# Substitutions in a minibinder against a Thermococcus DUF302 protein

The target is a DUF302 domain-containing protein from Thermococcus.

Target sequence: MEDMMKQMVKGVKSKHGFEETLERIKKKVDELGWSVIGEYDFTEKLGIRFAIVEICNKEFAKKALEKPENRWISAMMPCKFSIIEMPDGVYVFGMNMGLFAKIVPGELGELLSEVAKVDEELINSVL

Starting binder sequence: ESELLRSMKRFIAGSKAAARKLRRFIDENGGPVSRRLFSEAERIKDPGKKAETLALALVMMMPEMMAALQ

Folding the sequences together gives this model.
Amino acid sequence: MEDMMKQMVKGVKSKHGFEETLERIKKKVDELGWSVIGEYDFTEKLGIRFAIVEICNKEFAKKALEKPENRWISAMMPCKFSIIEMPDGVYVFGMNMGLFAKIVPGELGELLSEVAKVDEELINSVL
Amino acid sequence: ESELLRSMKRFIAGSKAAARKLRRFIDENGGPVSRRLFSEAERIKDPGKKAETLALALVMMMPEMMAALQ
């Protein structure tokens, strides 16, 4: 049961410290042709080094929301990545978009597969 | 193939065992929204619509889980 919960997300341990991991993620977002549209740092509020970065690509969003019957996918938008300090180092976590891509049919499923590839490349950039 | 993905595929194909496993998962981690959506997915016969409704149920589980953790 807890194993299925962990399958809802993908995460990697960064080889870098918190500040460098955050900077590398933001740089990689730009390199992938996506935009950082939100950034939130909770470190002072929570006493844990923790930030969330929200990313978007206008073309992907436009395609995802074009057909009204697909607009339920807005519940997953924008893509969010947490950068957070764990006892053994800094981690990046994001939603496992590949999970949903494998069961959602049609053009939306194909689009989610493309998003999953971008998400994977992004989180692996800190390895 | 992950246990979660296998359970999702089996559920869409009509497996009652997969349905019980996923219901338990959602009941333990989600709230009223995710549970209602899962019940809707159980009643849907069209595999595509069933898959979409299940996906939405699982997605809505995340904010409901966060609310419960305070």

Every structure and binding outcome here comes from computation, not measurement.

## Helix 4 and the hydrophobic face

In round 1, M66L is predicted to be neutral for binding, and the parent sequence is kept. Neither methionine nor leucine at this site in binder helix 4 makes steady contact with the target, consistent with a conservative exchange having little effect.

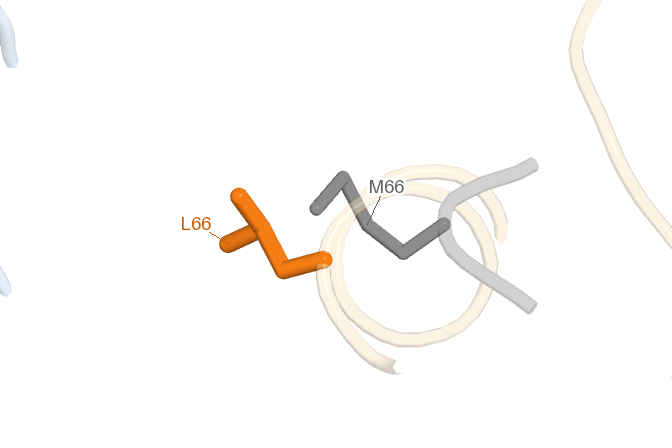
M66L has no target residue close enough to draw; close-ups show old side chains in gray, new ones in orange and target residues in blue. These views use one predicted model apiece and draw its polar contacts as dashes; some don't hold up in repeat predictions, and the text doesn't count them.

Round 2 tests M62E, and predicted binding stays about the same. Met62, in binder helix 4, only grazes target Met5, Met8 and Met95, whereas glutamate forms a salt bridge with target Lys80. The ion pair may merely offset the cost of placing a charge beside nonpolar residues. The substitution is not retained.

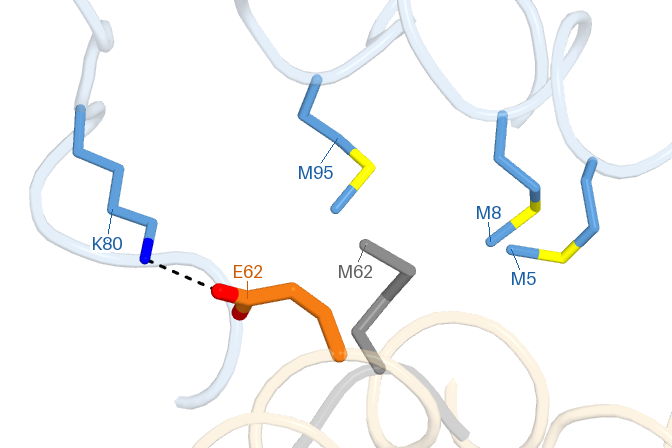
M62E is shown with target Met5, Met8, Lys80 and Met95.

Round 3 compares M8Y, L58M and V59Q with the parent sequence, and the predicted advantage goes to the parent. Binder Met8, in helix 1, normally rests against target Leu99 and Ile103. In helix 4, Leu58 meets target Met8 and Phe100, and Val59 meets target Ala75, Met76 and Phe100. The variant cannot be placed reliably. Reshaping this hydrophobic cluster and adding polar groups may spoil the fit, but no single substitution can be blamed.

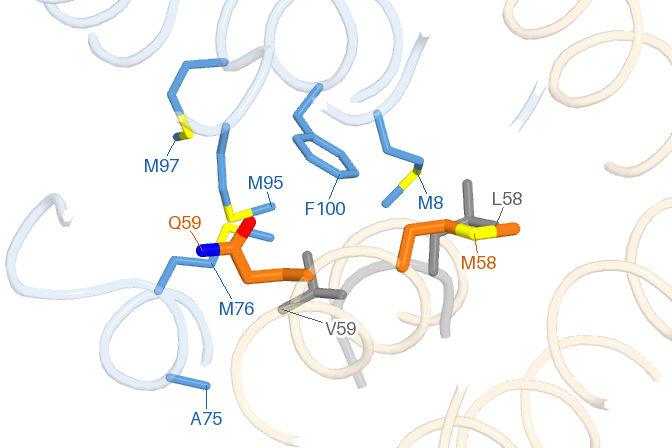
V59Q and L58M are shown with target Met8, Ala75, Met76, Met95, Met97 and Phe100.

With M8R, R24W and N29Y in place in round 4, predicted binding falls sharply, and the set is discarded. In the parent's helix 2, Arg24 brushes target Met1 and Asn29 lies against target Met5. No dependable binding geometry emerges for the variant. Arginine at binder position 8 would bring a charge to target Leu99 and Ile103, a plausible liability, although the new aromatic rings could also interfere.

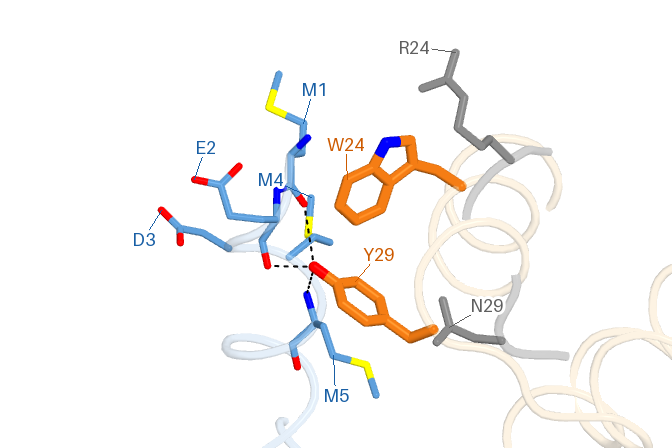
N29Y and R24W are shown with target Met1, Glu2, Asp3, Met4 and Met5.

Once P63D is in the sequence in round 5, predicted affinity is much higher, and this variant becomes the parent sequence. Neither residue makes steady target contact here, so contacts do not explain the gain. Proline lacks a backbone amide hydrogen, and replacing it may let binder helix 4 adopt a better shape for binding.

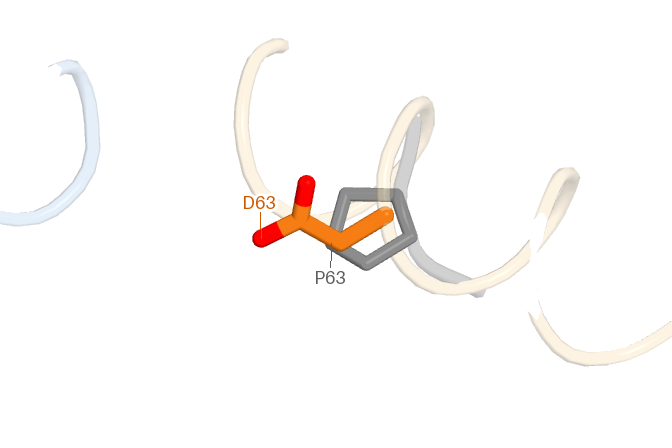
P63D is shown, with no target residue near enough to draw.

## Contacts around the target's N-terminal helix and Trp72

For S2D, R24K and E52A in round 6, the predicted verdict is unfavorable, and the parent stands. Binder Ser2, in the N-terminal loop, hydrogen-bonds to target Gln7; aspartate keeps the contact but loses the bond. Binder Lys24 still meets target Met1, and Ala52 in helix 4 still meets target Trp72. The missing hydrogen bond or the smaller side chain against the indole ring could account for the decline.

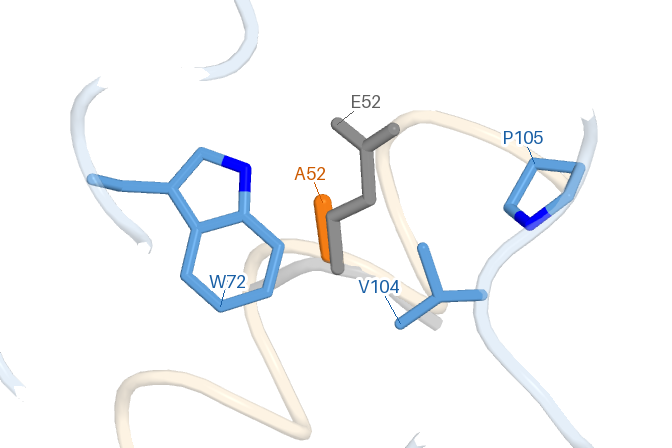
E52A is shown with target Trp72, Val104 and Pro105.

In round 7, L5I, F25T and M62F are predicted to be strongly detrimental, and none is kept. In the parent, binder Leu5 in helix 1 contacts target Leu99 and Lys102, binder Phe25 in helix 2 covers target Met1, Met4 and Met5, and binder Met62 now sits against target Met5, Met8 and Met95. The variant's placement is uncertain. Threonine offers far less nonpolar surface than phenylalanine, while a rigid ring at position 62 may crowd the target's methionines.

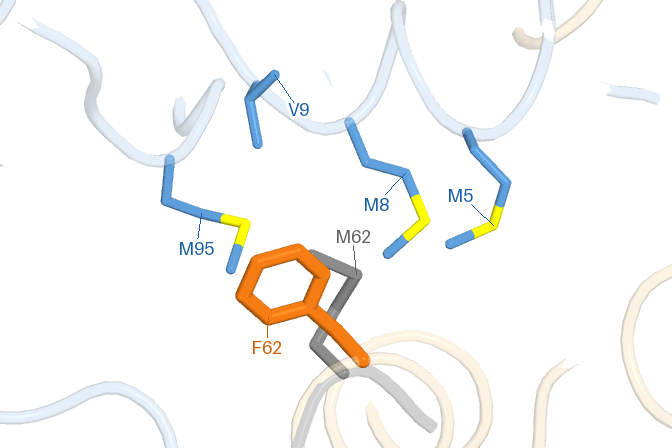
M62F is shown with target Met5, Met8, Val9 and Met95.

Round 8 introduces S2N, L58F and M65A, and predicted binding drops steeply, leaving the parent unchanged. Binder Asn2 preserves the hydrogen bond to target Gln7, and Phe58 reaches target Met8 as well as Phe100. However, Ala65 in helix 4 hardly reaches target Met5, which methionine had covered. Binder Glu3 also loses target Met4, and binder Phe25 loses target Met1. Together these changes suggest looser packing along the target's N-terminal helix.

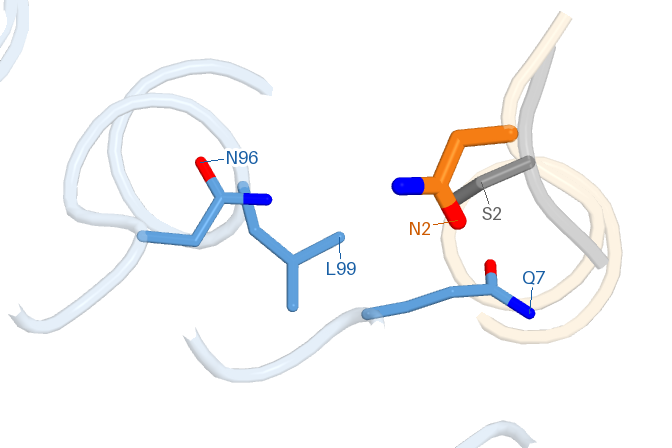
S2N is shown with target Gln7, Asn96 and Leu99.

Round 9 sets L4V, N29M and L58F against the parent sequence, which keeps its place by a wide predicted margin. Binder Leu4, in helix 1, contacts target Met4, Gln7, Met8 and Leu99 and makes a backbone hydrogen bond to Gln7. The variant has no trustworthy bound arrangement, but the shorter valine probably cannot span that surface. Effects of binder Met29 near target Met5, or Phe58 near target Phe100, cannot be separated out.

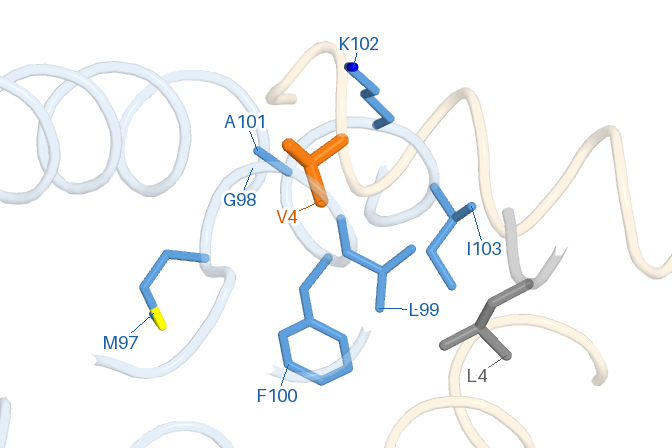
L4V, overlaid on the parent's pose, is shown with target residues Met97 through Ile103.

With K21Y, E28K and L56E in round 10, predicted binding falls markedly, and the variant is dropped. In the parent, Lys21 and Glu28 of helix 2 lie against target Met4 and Met1, respectively, and Leu56 of helix 4 lies against target Trp72. The new contacts cannot be assigned with confidence. Glutamate is a poor nonpolar partner for tryptophan, though the added bulk at position 21 or the charge reversal at 28 may also matter.

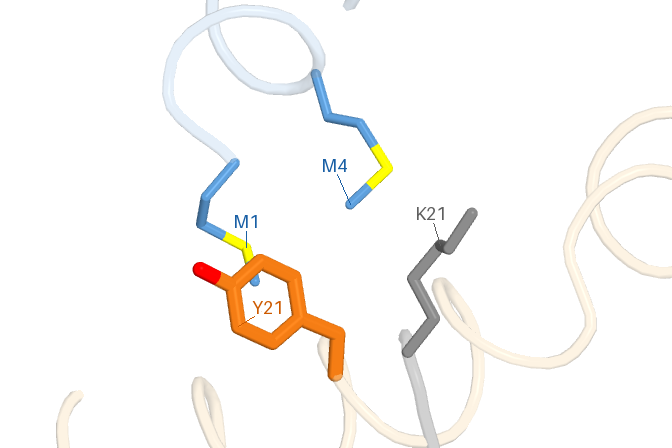
K21Y, overlaid on the parent's pose, is shown with target Met1 and Met4.

Once K16E is introduced in round 11, predicted affinity is essentially unchanged, and the parent is retained. This site in binder helix 2 has no steady target contact with either residue, which probably explains why it tolerates a charge reversal.

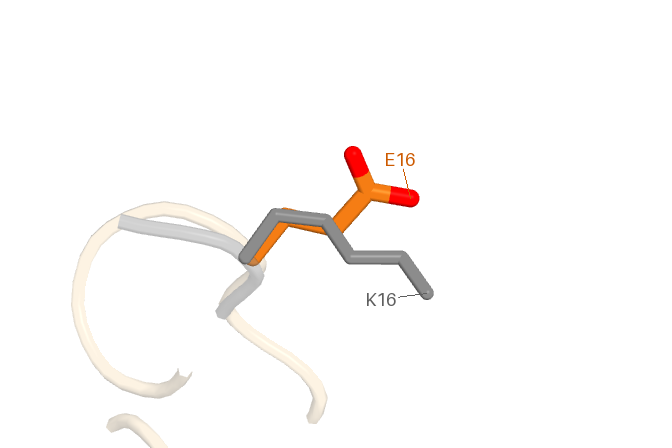
K16E is shown, with no target residue within drawing range.

For K9M, F25N and L58I in round 12, the predicted verdict is strongly unfavorable, and the set is rejected. Binder Lys9, in helix 1, only skims target Lys102 and Ile103, whereas binder Phe25 and Leu58 supply hydrophobic packing. The variant's position on the target is unresolved. As in round 7, a small polar residue replaces the ring covering target Met1, Met4 and Met5, a likely cost. Isoleucine's branching could also alter the fit against target Phe100.

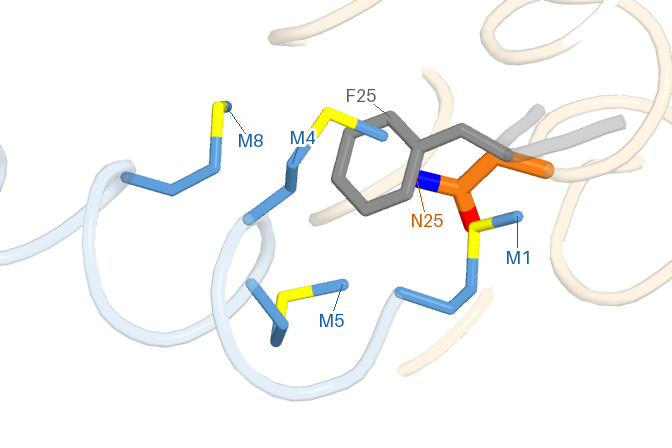
F25N, overlaid on the parent's pose, is shown with target Met1, Met4, Met5 and Met8.

## Helix 4, its neighbors and the chain ends

In round 13, V59H, M65K and M66L are predicted to be beneficial, and all enter the parent sequence. Binder His59 keeps target Met76 and Phe100 and exchanges Ala75 for Met95, suggesting that a flat ring suits this site. Binder Lys65 maintains contact with target Met5, probably through its aliphatic stem, and Leu66 lightly touches target Ile52 and Lys80. Binder Met61 gains target Met8, while binder Ala55 loses target Trp72 and binder Glu3 loses its backbone hydrogen bond to target Gln7. M66L alone was neutral in an earlier background, which points toward the other substitutions without isolating either.

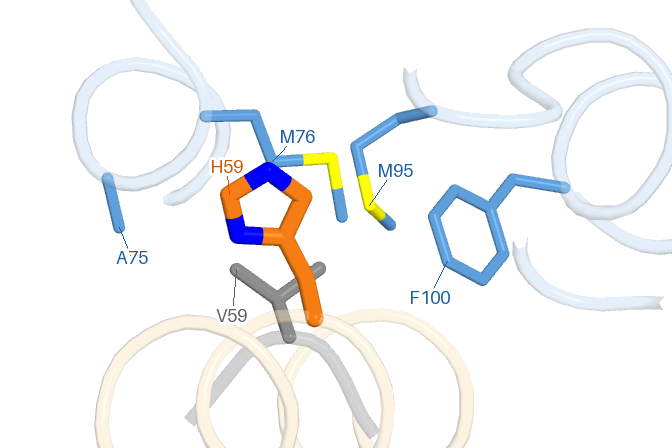
V59H is shown with target Ala75, Met76, Met95 and Phe100.

Round 14 tests M8H, G48V and H59V, and predicted binding goes far down, so the parent remains. No reliable complex is obtained. Histidine brings polarity to the site facing target Leu99 and Ile103, and valine adds bulk where Gly48 of binder helix 4 just reaches target Pro105. Reverting position 59 removes the ring beside target Met95, but earlier parents accommodated valine there, so that change seems unlikely to explain the whole loss.

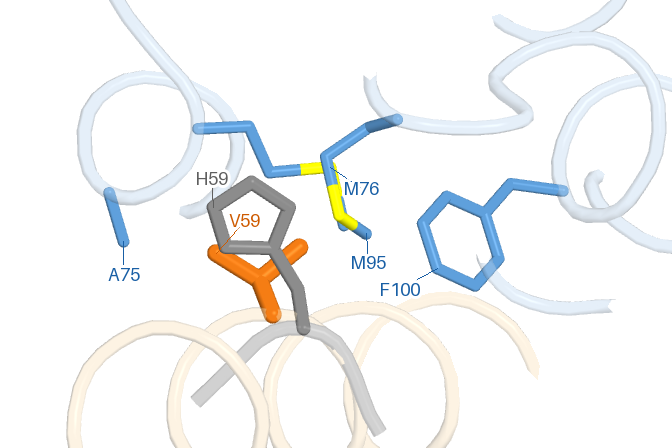
H59V, overlaid on the parent's pose, is shown with target Ala75, Met76, Met95 and Phe100.

Round 15 compares E3K, E28I and Q70L with the parent sequence, and the predicted advantage goes to the variant, which is carried forward. At the binder's C-terminus, Gln70 had no steady contact; leucine nestles against target Phe42 and Leu46 and forms a backbone hydrogen bond with target Lys45. Binder Lys3, in helix 1, trades packing against target Met4 for glancing contact with target Asp3 and Gln7. Binder Ile28, like glutamate before it, only brushes target Met1. The added hydrophobic contact is the likeliest source of the gain, although it is not tested alone.

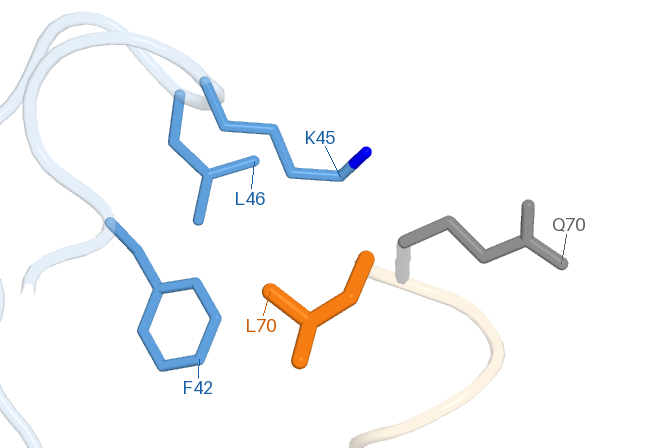
Q70L is shown with target Phe42, Lys45 and Leu46.

With K21Y, A55R and M62I in round 16, predicted binding falls heavily, and none is adopted. The parent's Ala55, in helix 4, sits against target Phe100, where a long, charged arginine may not fit. Binder Ile62 may conform less well than methionine to target Met5, Met8 and Met95, and Tyr21 again adds bulk beside target Met4. These remain inferences, since the variant's binding geometry is uncertain.

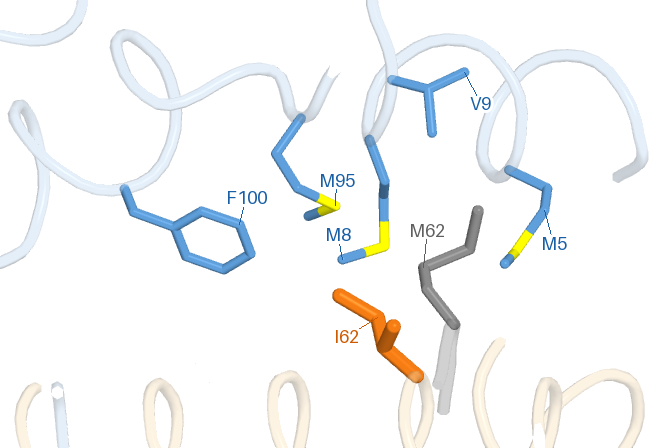
M62I is shown with target Met5, Met8, Val9, Met95 and Phe100.

Once K21Q, L22F and E52R are present in round 17, predicted affinity is lower, and the parent is kept. Binder Gln21 retains target Met4, and neighboring Phe22 engages it more fully than leucine did. Binder Arg52 still lies against target Trp72 but replaces glutamate's hydrogen bond to it with one to the backbone of target Glu69. Binder Met8 gains target Phe100, while binder Ser2 loses packing against target Gln7 and binder Met61 loses target Met8. The new contacts apparently fail to offset those lost.

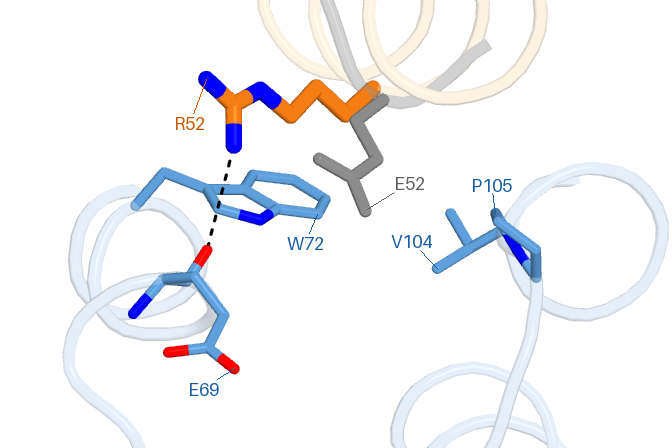
E52R is shown with target Glu69, Trp72, Val104 and Pro105.

## The complete interface

The best design is the round 15 variant, carrying E3K, E28I, V59H, P63D, M65K, M66L and Q70L. It is predicted to bind far better than the starting binder, with a confidently modelled interface.

Final binder sequence: ESKLLRSMKRFIAGSKAAARKLRRFIDINGGPVSRRLFSEAERIKDPGKKAETLALALHMMMDEKLAALL

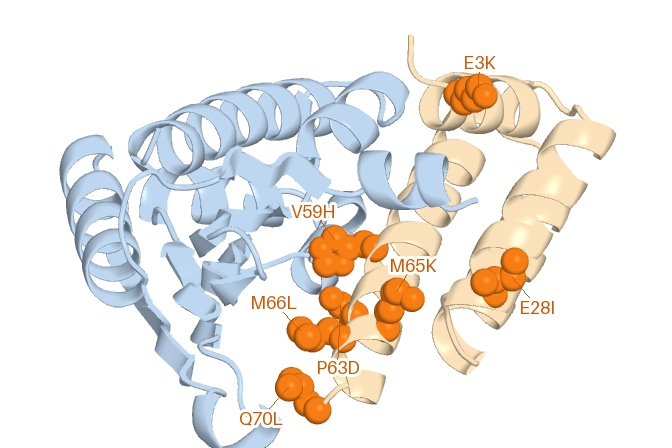
The final complex shows the target in pale blue, the binder in pale orange and side chains that differ from the start as orange spheres.

In this complex, binder Asp63 forms a salt bridge with target Lys80, which was not evident when P63D was introduced, and binder Leu66 contacts target Phe50.

The predictions favor broad hydrophobic coverage of this methionine-rich target. Binder Leu4 and Phe25 cover its N-terminal helix, supported by Met61, Met62 and long side chains at 21 and 65. Binder Leu5, Met8 and Ile12 supply nonpolar packing around target Leu99 and Ile103. Around target Phe100, the favored arrangement is a small residue at binder position 55, leucine at 58 and histidine at 59. Binder Leu56 meets target Trp72, and Leu70 extends the interface to target Phe42 and Leu46. The favored polar contacts join binder Ser2, Glu52 and Asp63 to target Gln7, Trp72 and Lys80, respectively.

The predictions disfavor proline at binder position 63, the only preference established by a single substitution. More tentatively, they argue against polar or charged replacements at 8 and 56, small polar residues at 25, shortening at 4 or 65, replacing Leu58, and bulky residues at 21 and 55.